# Side-chain swaps in a nanobody against a Brevibacterium ATP-binding protein

Target, an ATP-binding protein from Brevibacterium (possibly a single domain of it): MEIKIGITQSTREITVESDLDAQQLKELVDSALTNRTPLVLEDGQRRVVVPADSIAYVDSGPSTQGRVGFGIS

Starting nanobody (VHH, 125 residues): QVQLVESGGGSVQAGGSLRLSCAASGNISRINTMGWFRQGPGKEREGVASILLAYSTPYYTDSVKGRFTISQDNAKNTIYLQMNSLKPEDTAMYFCAGRTAASLGLKHAEWWDYWGRGTQVTVSS

Computed backbone of the complex, before any changes:
């Protein structure tokens, strides 16, 4: 899935590709907020660490399908 | 300050089952996620399964999905790994691990905070 994390007091949005499902993501976010611990998501070699009090929203949806570039200029 | 103690390892024939246990003790209130990693001969340590303790939310590496089940008993501060339909390639030292961050990811063992000493699982053909 593609996960988008909104950051408090920022217009920037973090995008993460993850193999979590929606329920796993919801429970991770709930745990981070309740326990005031960082939310940590893995995207290949990329480690995305978001402090609990910096999370404004979490939005998830289908992964962007890979594109095969034919006719590349 | 944190101790993780594995048990339940042993030898079994292919197709068999084993159940691993990991008891956590000490200053464990900050642990959000526990899990199992394994290391076969000459291989790097790889993630097997993880569980988010607050919700019992499981996560599995692809090679064990449908065969292994991670679970917990909150009252005993213990997690389990039920391993069914075992294959010779499951032979490894299995390590219990714990983590303070809210995460289920298994790709990077080096990002986990606490480790047990491991229990050997051997699956013969």

The site combined a target helix, running through Gln24, Glu27, Leu28, Ser31 and Asn35, with strands carrying Val40, Glu42 and Arg47. The binder's CDR2 lay along the helix and reached the target's Asp19 and Leu20, while CDR3 touched the helix and paired with the backbone at target Pro38 and Val40. Numbering is sequential along each chain and follows no antibody scheme.

All structures and outcomes here were computed predictions, and none was measured in the lab.

## Step 1: Leu104→Tyr

For binding to the target, Leu104→Tyr in CDR3 was predicted to be harmful. The leucine had nestled against target Leu20, Gln24 and Leu28, whereas the tyrosine variant could not be placed reliably. A large ring with a polar tip may not have fitted this mostly hydrophobic patch.

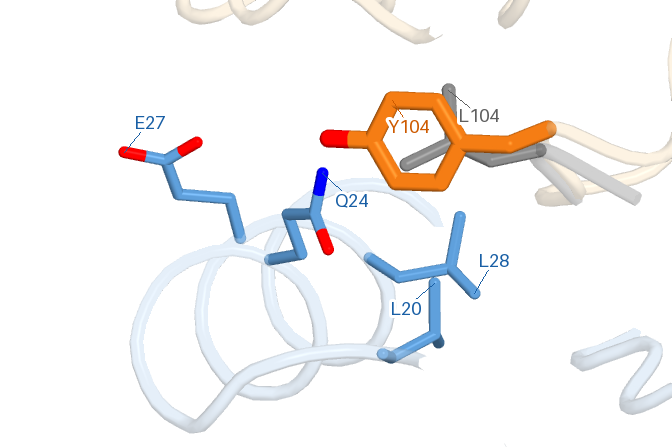
Leu104→Tyr, with the old side chain in gray, the new one in orange, and target Leu20, Gln24, Glu27 and Leu28 in blue. Throughout, dashed lines are the polar contacts of just the one model drawn; a bond that most other predictions lack is treated as absent in the text.

## Step 2: Gly105→Arg

Checked in silico, Gly105→Arg looked like a major downgrade. The CDR3 glycine had only grazed target Glu42, and with arginine the binding mode became uncertain. Pairing a positive charge with glutamate is attractive in principle, but the loop probably needed glycine's small size or backbone freedom.

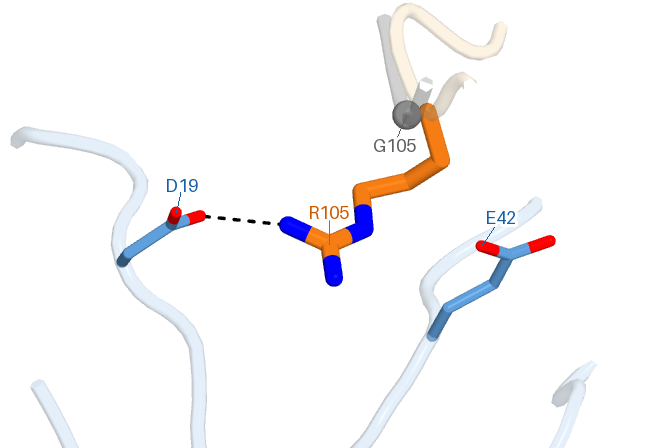
Gly105→Arg with target Asp19 and Glu42.

## Step 3: Leu104→Pro

In terms of predicted binding, Leu104→Pro made the binder far inferior to the best design so far. No dependable arrangement replaced the one in which leucine met target Leu20, Gln24 and Leu28. Proline has a shorter reach and restricts the backbone, and either could have unsettled CDR3.

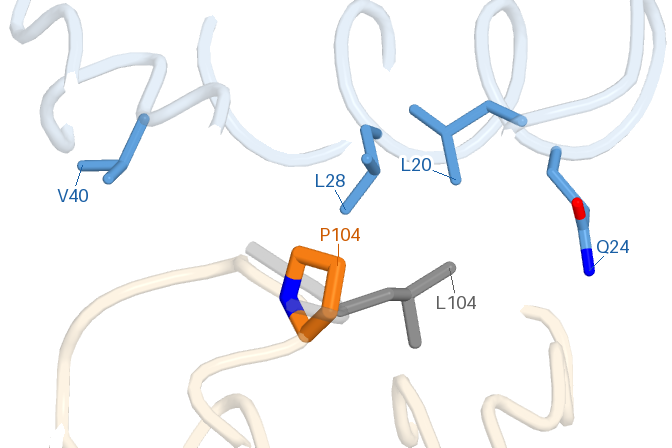
Leu104→Pro with target Leu20, Gln24, Leu28 and Val40.

## Step 4: Tyr55→Trp

Tyr55→Trp was detrimental to modelled binding. The CDR2 tyrosine had rested on Glu27, Asp30 and Ser31 of the target helix, while tryptophan left the docking in doubt. The wider, more hydrophobic ring may have been a poor match for that polar surface.

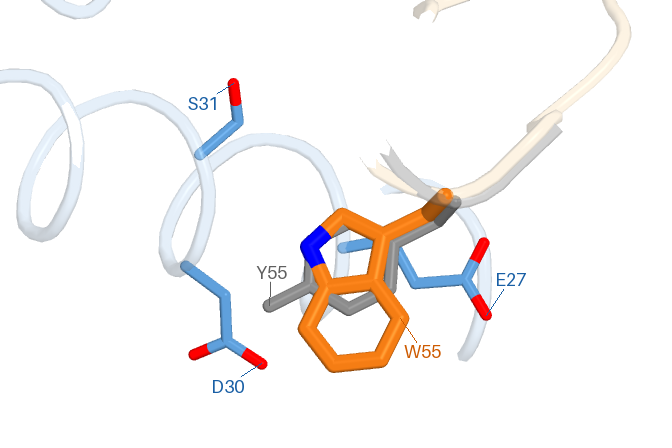
Tyr55→Trp with target Glu27, Asp30 and Ser31.

## Step 5: Leu104→Ile

In silico, Leu104→Ile looked like a wash, so leucine stayed. Isoleucine lay against the same target residues: Leu20, Gln24 and Leu28. Taken with tyrosine and proline, this suggested that the patch suited a medium-sized aliphatic chain, whatever its branching.

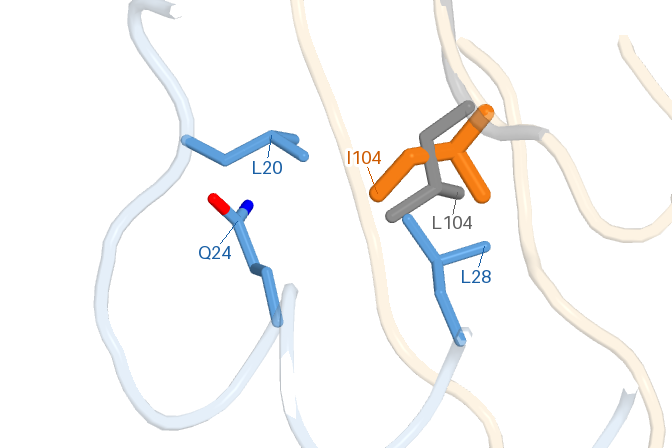
Leu104→Ile with target Leu20, Gln24 and Leu28.

## Step 6: Ser103→Val

For expected binding, Ser103→Val left the binder inferior to the starting sequence, still the best design so far. The CDR3 serine had touched target Val40 and hydrogen-bonded to its backbone, but valine gave no trustworthy complex. Losing the hydroxyl, or adding a branched group so close to the strand, could have been responsible.

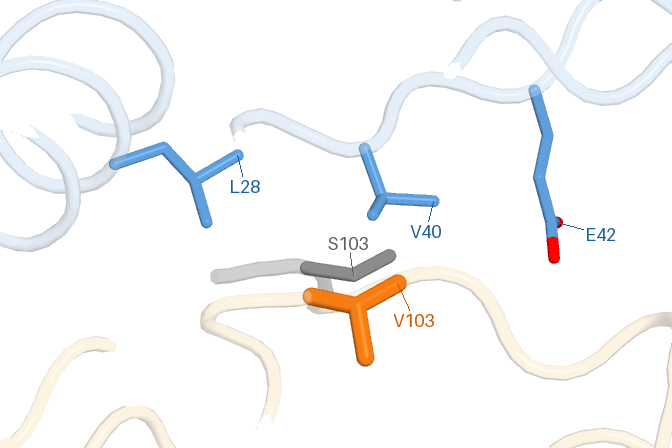
Ser103→Val with target Leu28, Val40 and Glu42.

## Step 7: Trp111→His

For binding to the target, Trp111→His in CDR3 was predicted to be highly beneficial, and it was carried forward. Tryptophan had leaned on target Arg47, and histidine kept that contact while adding a hydrogen bond. Unlike tryptophan, neutral histidine has a ring nitrogen that can accept one from arginine.

Nearby, the backbone of binder Leu106 gained a hydrogen bond to target Glu42. Binder His108 also settled against Glu42 and bonded to the backbone of target Gln45. The smaller ring may have let this whole stretch sit closer.

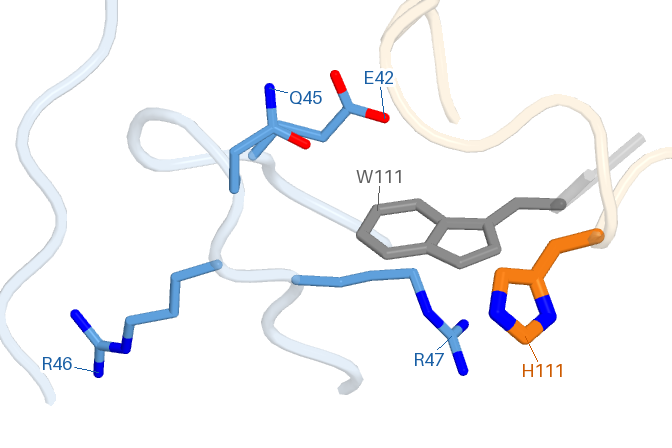
Trp111→His with target Glu42, Gln45, Arg46 and Arg47.

## Step 8: Tyr59→Asp

Checked computationally, Tyr59→Asp looked like a severe downgrade from the His111 design. The CDR2 tyrosine had covered target Asp19 and Leu20 and hydrogen-bonded to Asp19. Aspartate merely brushed target Gln24, and the binder shifted. Although binder Asp62 no longer sat near Asp19, replacing a ring with another negative charge probably outweighed that relief.

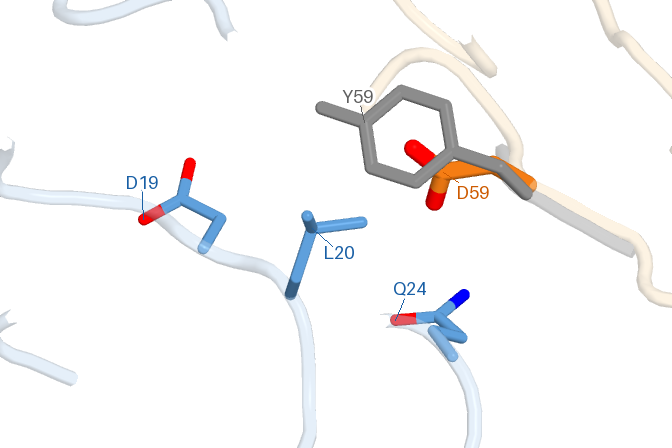
Tyr59→Asp with target Asp19, Leu20 and Gln24.

## Step 9: Leu106→Asn

In terms of modelled binding, Leu106→Asn fell far below the best design so far. Its backbone hydrogen bond to target Glu42 survived, but binder Ser103 lost its bond to target Val40, and binder Lys107 stopped packing against Glu42. A new contact between binder His108 and target Gln45 did not compensate, nor did separating binder Asp62 from target Asp19. Leucine may have helped to shape CDR3 in a way that polar asparagine could not.

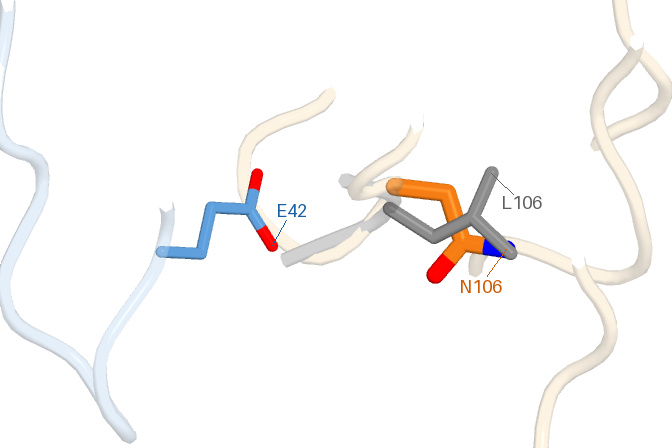
Leu106→Asn with target Glu42.

## Step 10: Leu52→Phe

Leu52→Phe was very harmful to predicted binding. The CDR2 leucine had fitted against target Glu27, Leu28 and Ser31, and no convincing placement emerged with phenylalanine. The rigid ring was probably too bulky for the space beside the helix.

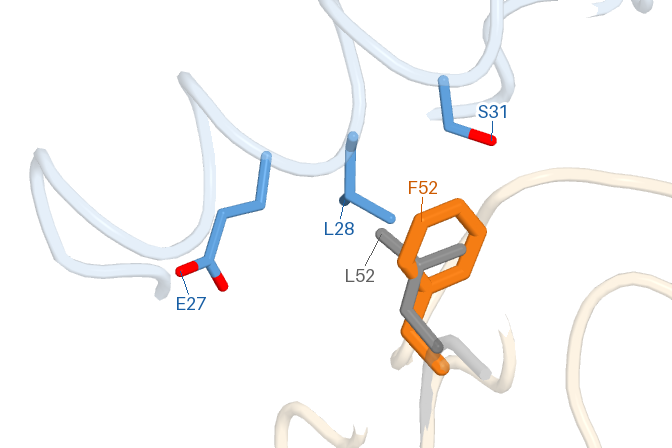
Leu52→Phe with target Glu27, Leu28 and Ser31.

## Step 11: Lys107→Pro

In silico, Lys107→Pro looked like a large downgrade. The CDR3 lysine had lain against target Glu42 and bonded to it through the backbone, whereas the proline complex was too uncertain to read. Proline has no backbone NH to donate, so it probably removed that bond and may also have bent the loop.

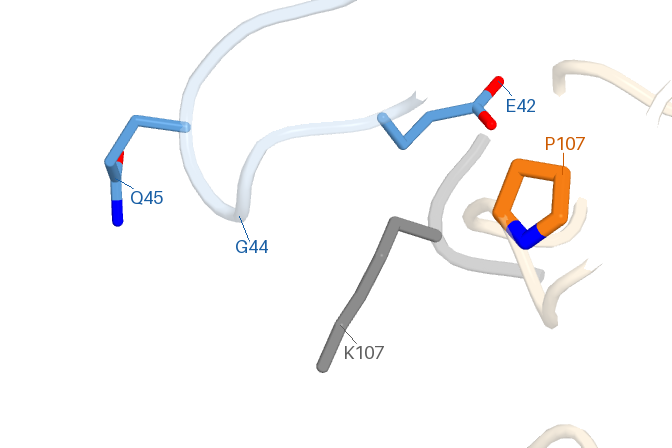
Lys107→Pro with target Glu42, Gly44 and Gln45.

## Step 12: Ala54→Gln

In terms of predicted binding, Ala54→Gln made the binder superior to the best design so far, and it was kept alongside His111. Alanine had made no lasting contact from CDR2, but glutamine hydrogen-bonded to target Ser31 and Asn35. Its longer, amide-tipped chain apparently reached polar groups that alanine could not. The gain came even though binder Ser103 lost its bond to the backbone of target Val40.

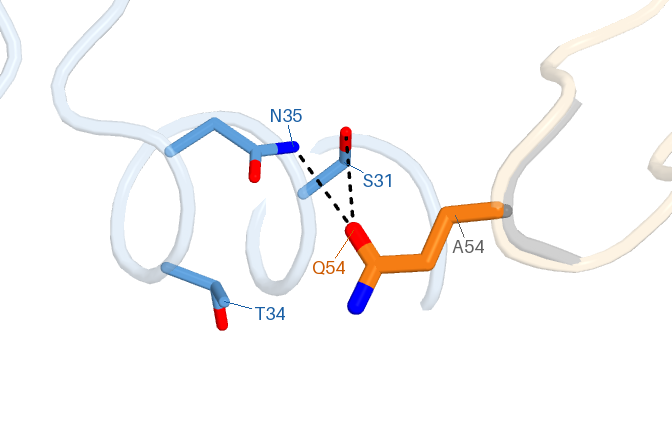
Ala54→Gln with target Ser31, Thr34 and Asn35.

## Step 13: Lys107→Arg

For computed binding, Lys107→Arg was inconsequential, and lysine was retained. Arginine preserved the contacts with target Glu42, and it also touched target Gly44 and bonded to its backbone. These additions brought no evident benefit, perhaps because the backbone bond available to both residues mattered more.

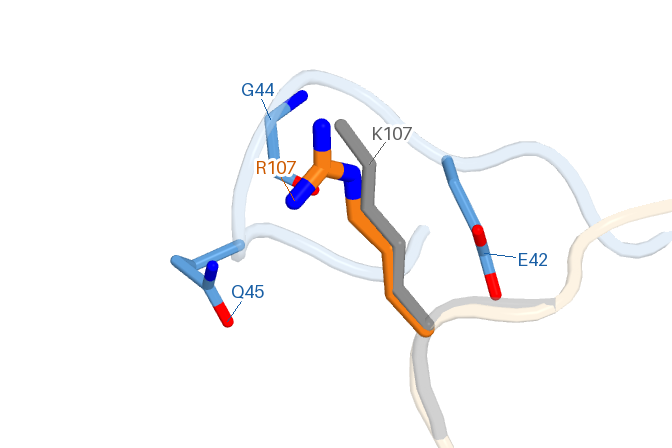
Lys107→Arg with target Glu42, Gly44 and Gln45.

## Step 14: Gly105→Val

Checked in silico, Gly105→Val looked like a steep downgrade. Valine made fuller contact with target Glu42 than glycine had, but hydrogen bonds disappeared from binder Asn32, Leu106 and His108 to target Thr37, Glu42 and Gln45, respectively. As with arginine, a side chain here seemed to disturb how the loop sat.

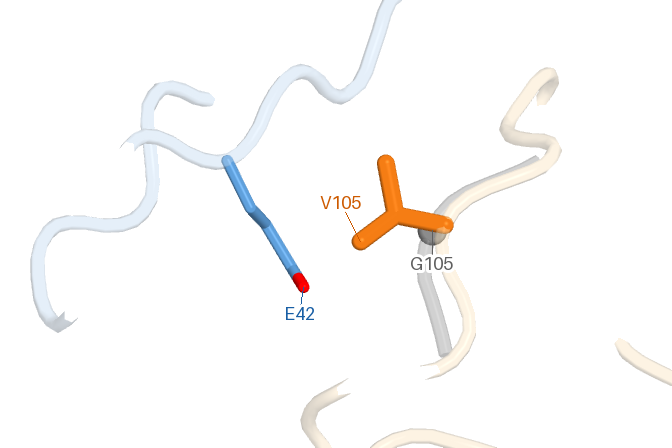
Gly105→Val with target Glu42.

## Step 15: Arg99→Leu

In expected binding, Arg99→Leu lifted the binder above the best design so far, and it joined Gln54 and His111. The CDR3 arginine had sat close to target Arg47, another positive charge. Leucine had no persistent target contact, so the benefit plausibly came from removing repulsion. Binder Ser103 also recovered its hydrogen bond to the backbone of target Val40.

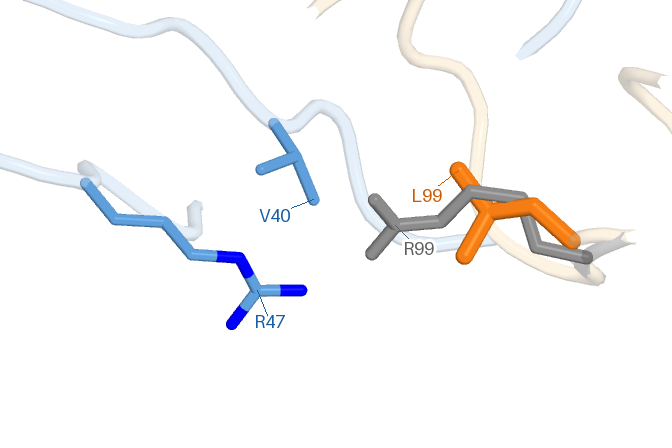
Arg99→Leu with target Val40 and Arg47.

## Step 16: Leu104→Pro

On this updated background, Leu104→Pro was predicted to be very harmful to binding. Leucine had contacted target Gln24 and Leu28, while proline reached only Leu28. Binder Gln54 lost its bonds to target Ser31 and Asn35, and binder Asn32 traded Asn35 for Ser31. Despite new helix contacts from binder Tyr59 and Ala102, proline seemed to seat the nanobody less well.

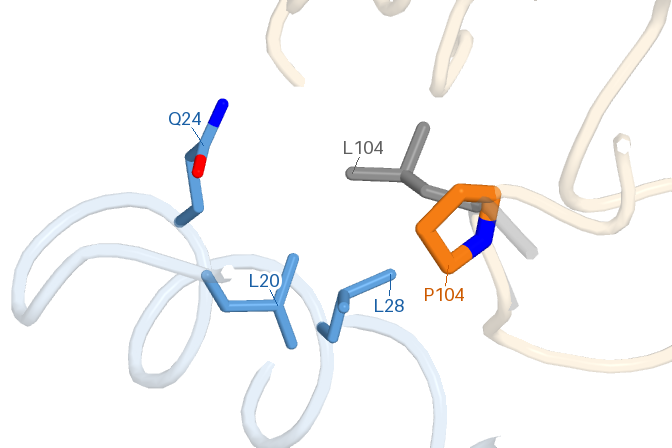
Leu104→Pro with target Leu20, Gln24 and Leu28.

## Step 17: Leu52→Val

When modelled, Leu52→Val looked like a downgrade. Where leucine had pressed on target Glu27, Leu28 and Ser31, valine only skimmed Leu28 and Ser31. Binder Leu104 also lost touch with Leu28, and binder Asn32, Gln54 and Tyr55 adjusted their helix contacts. Valine appeared too short for a space in which phenylalanine had appeared too large.

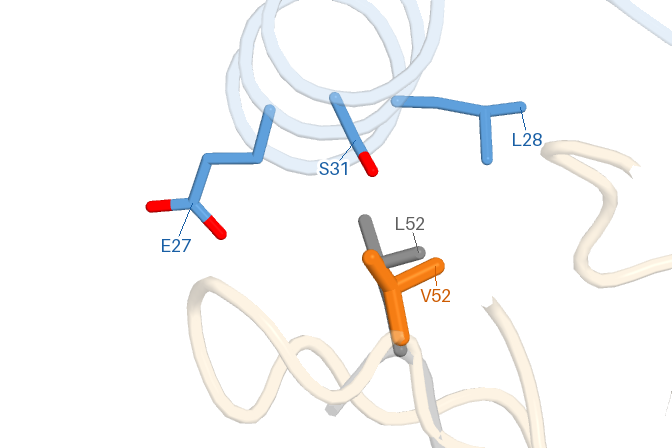
Leu52→Val with target Glu27, Leu28 and Ser31.

## Step 18: Thr100→Val

In terms of predicted binding, Thr100→Val was on par with the best design so far and was not adopted. The CDR3 threonine had scarcely reached target Thr37, and valine made no consistent contact. Binder Ala102 gained contact with target Leu28, while binder Asn32 lost its bond to target Asn35. This peripheral position seemed tolerant of a similarly shaped residue.

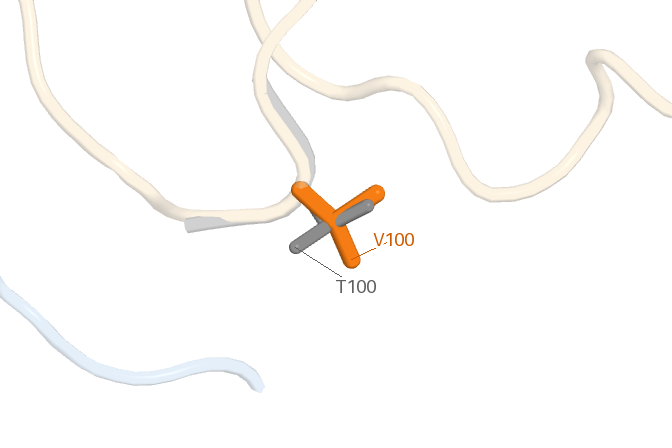
Thr100→Val, with no target residue near enough to be drawn.

## Step 19: Ala102→Gly

For binding to the target, Ala102→Gly in CDR3 was computed to be very damaging. Glycine kept the backbone pairing with target Pro38 and Val40 but lost alanine's contact with target Ser31 and Ala32. Removing the methyl group probably left a gap and made the paired segment more flexible.

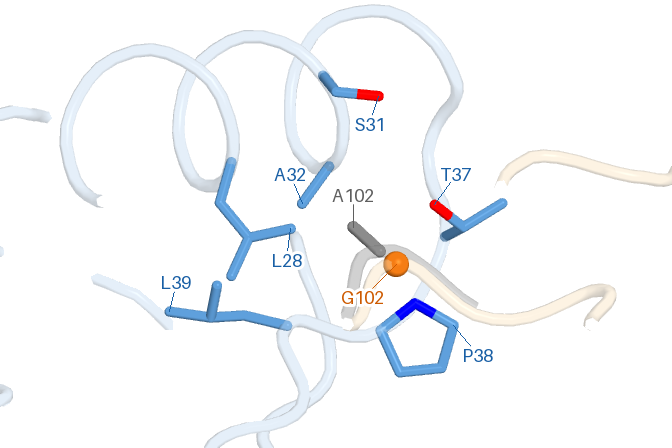
Ala102→Gly with target Leu28, Ser31, Ala32, Thr37, Pro38 and Leu39.

## The design with Ala54→Gln/Arg99→Leu/Trp111→His

The best design overall carried Ala54→Gln/Arg99→Leu/Trp111→His. It was predicted to bind far better than the start, and its interface was modelled with confidence. Binder His111 still rested on target Arg47, although their hydrogen bond no longer appeared.

Final nanobody: QVQLVESGGGSVQAGGSLRLSCAASGNISRINTMGWFRQGPGKEREGVASILLQYSTPYYTDSVKGRFTISQDNAKNTIYLQMNSLKPEDTAMYFCAGLTAASLGLKHAEHWDYWGRGTQVTVSS

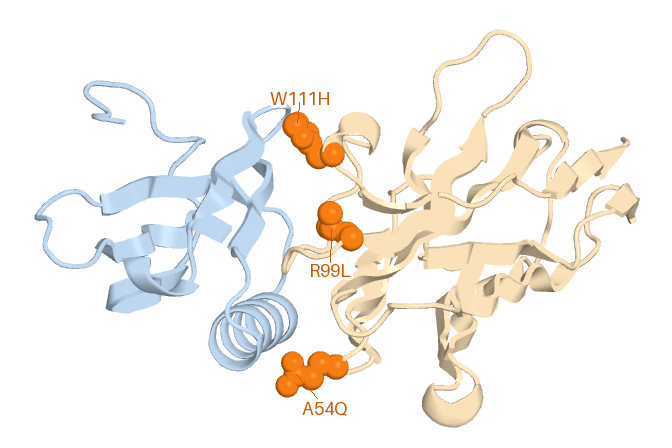
The final complex, with the target in pale blue, the binder in pale orange and the side chains that differ from the start as orange spheres.

## What this target wanted from a binder

Along the target helix, the predictions favored medium-sized aliphatic residues around Leu28: leucine at binder position 52, and leucine or isoleucine at 104. Polar binder residues surrounded them, with Gln54 bonding to target Ser31 and Asn35, Asn32 to target Asn35 and Thr37, and Thr57 to target Glu27. Tyrosine was preferred to tryptophan at binder position 55 and to aspartate at 59.

Along the strands, the predictions favored a CDR3 that kept its backbone hydrogen bonds. That went with binder Ala102 and Ser103 beside target Val40, then Gly105, Leu106 and either lysine or arginine at 107 beside target Glu42. Near target Arg47, histidine was preferred to tryptophan at binder position 111, and neutral leucine to arginine at 99.

The predictions argued against like charges near target Asp19 or Arg47. In the binder, they also disfavored proline at 104 or 107, aromatic rings at 52 or 104, added bulk at 105, and trimmed side chains at 52 or 102. An extra contact alone was a poor guide to predicted binding, and each swap had to be read together with its effects on the rest of the interface.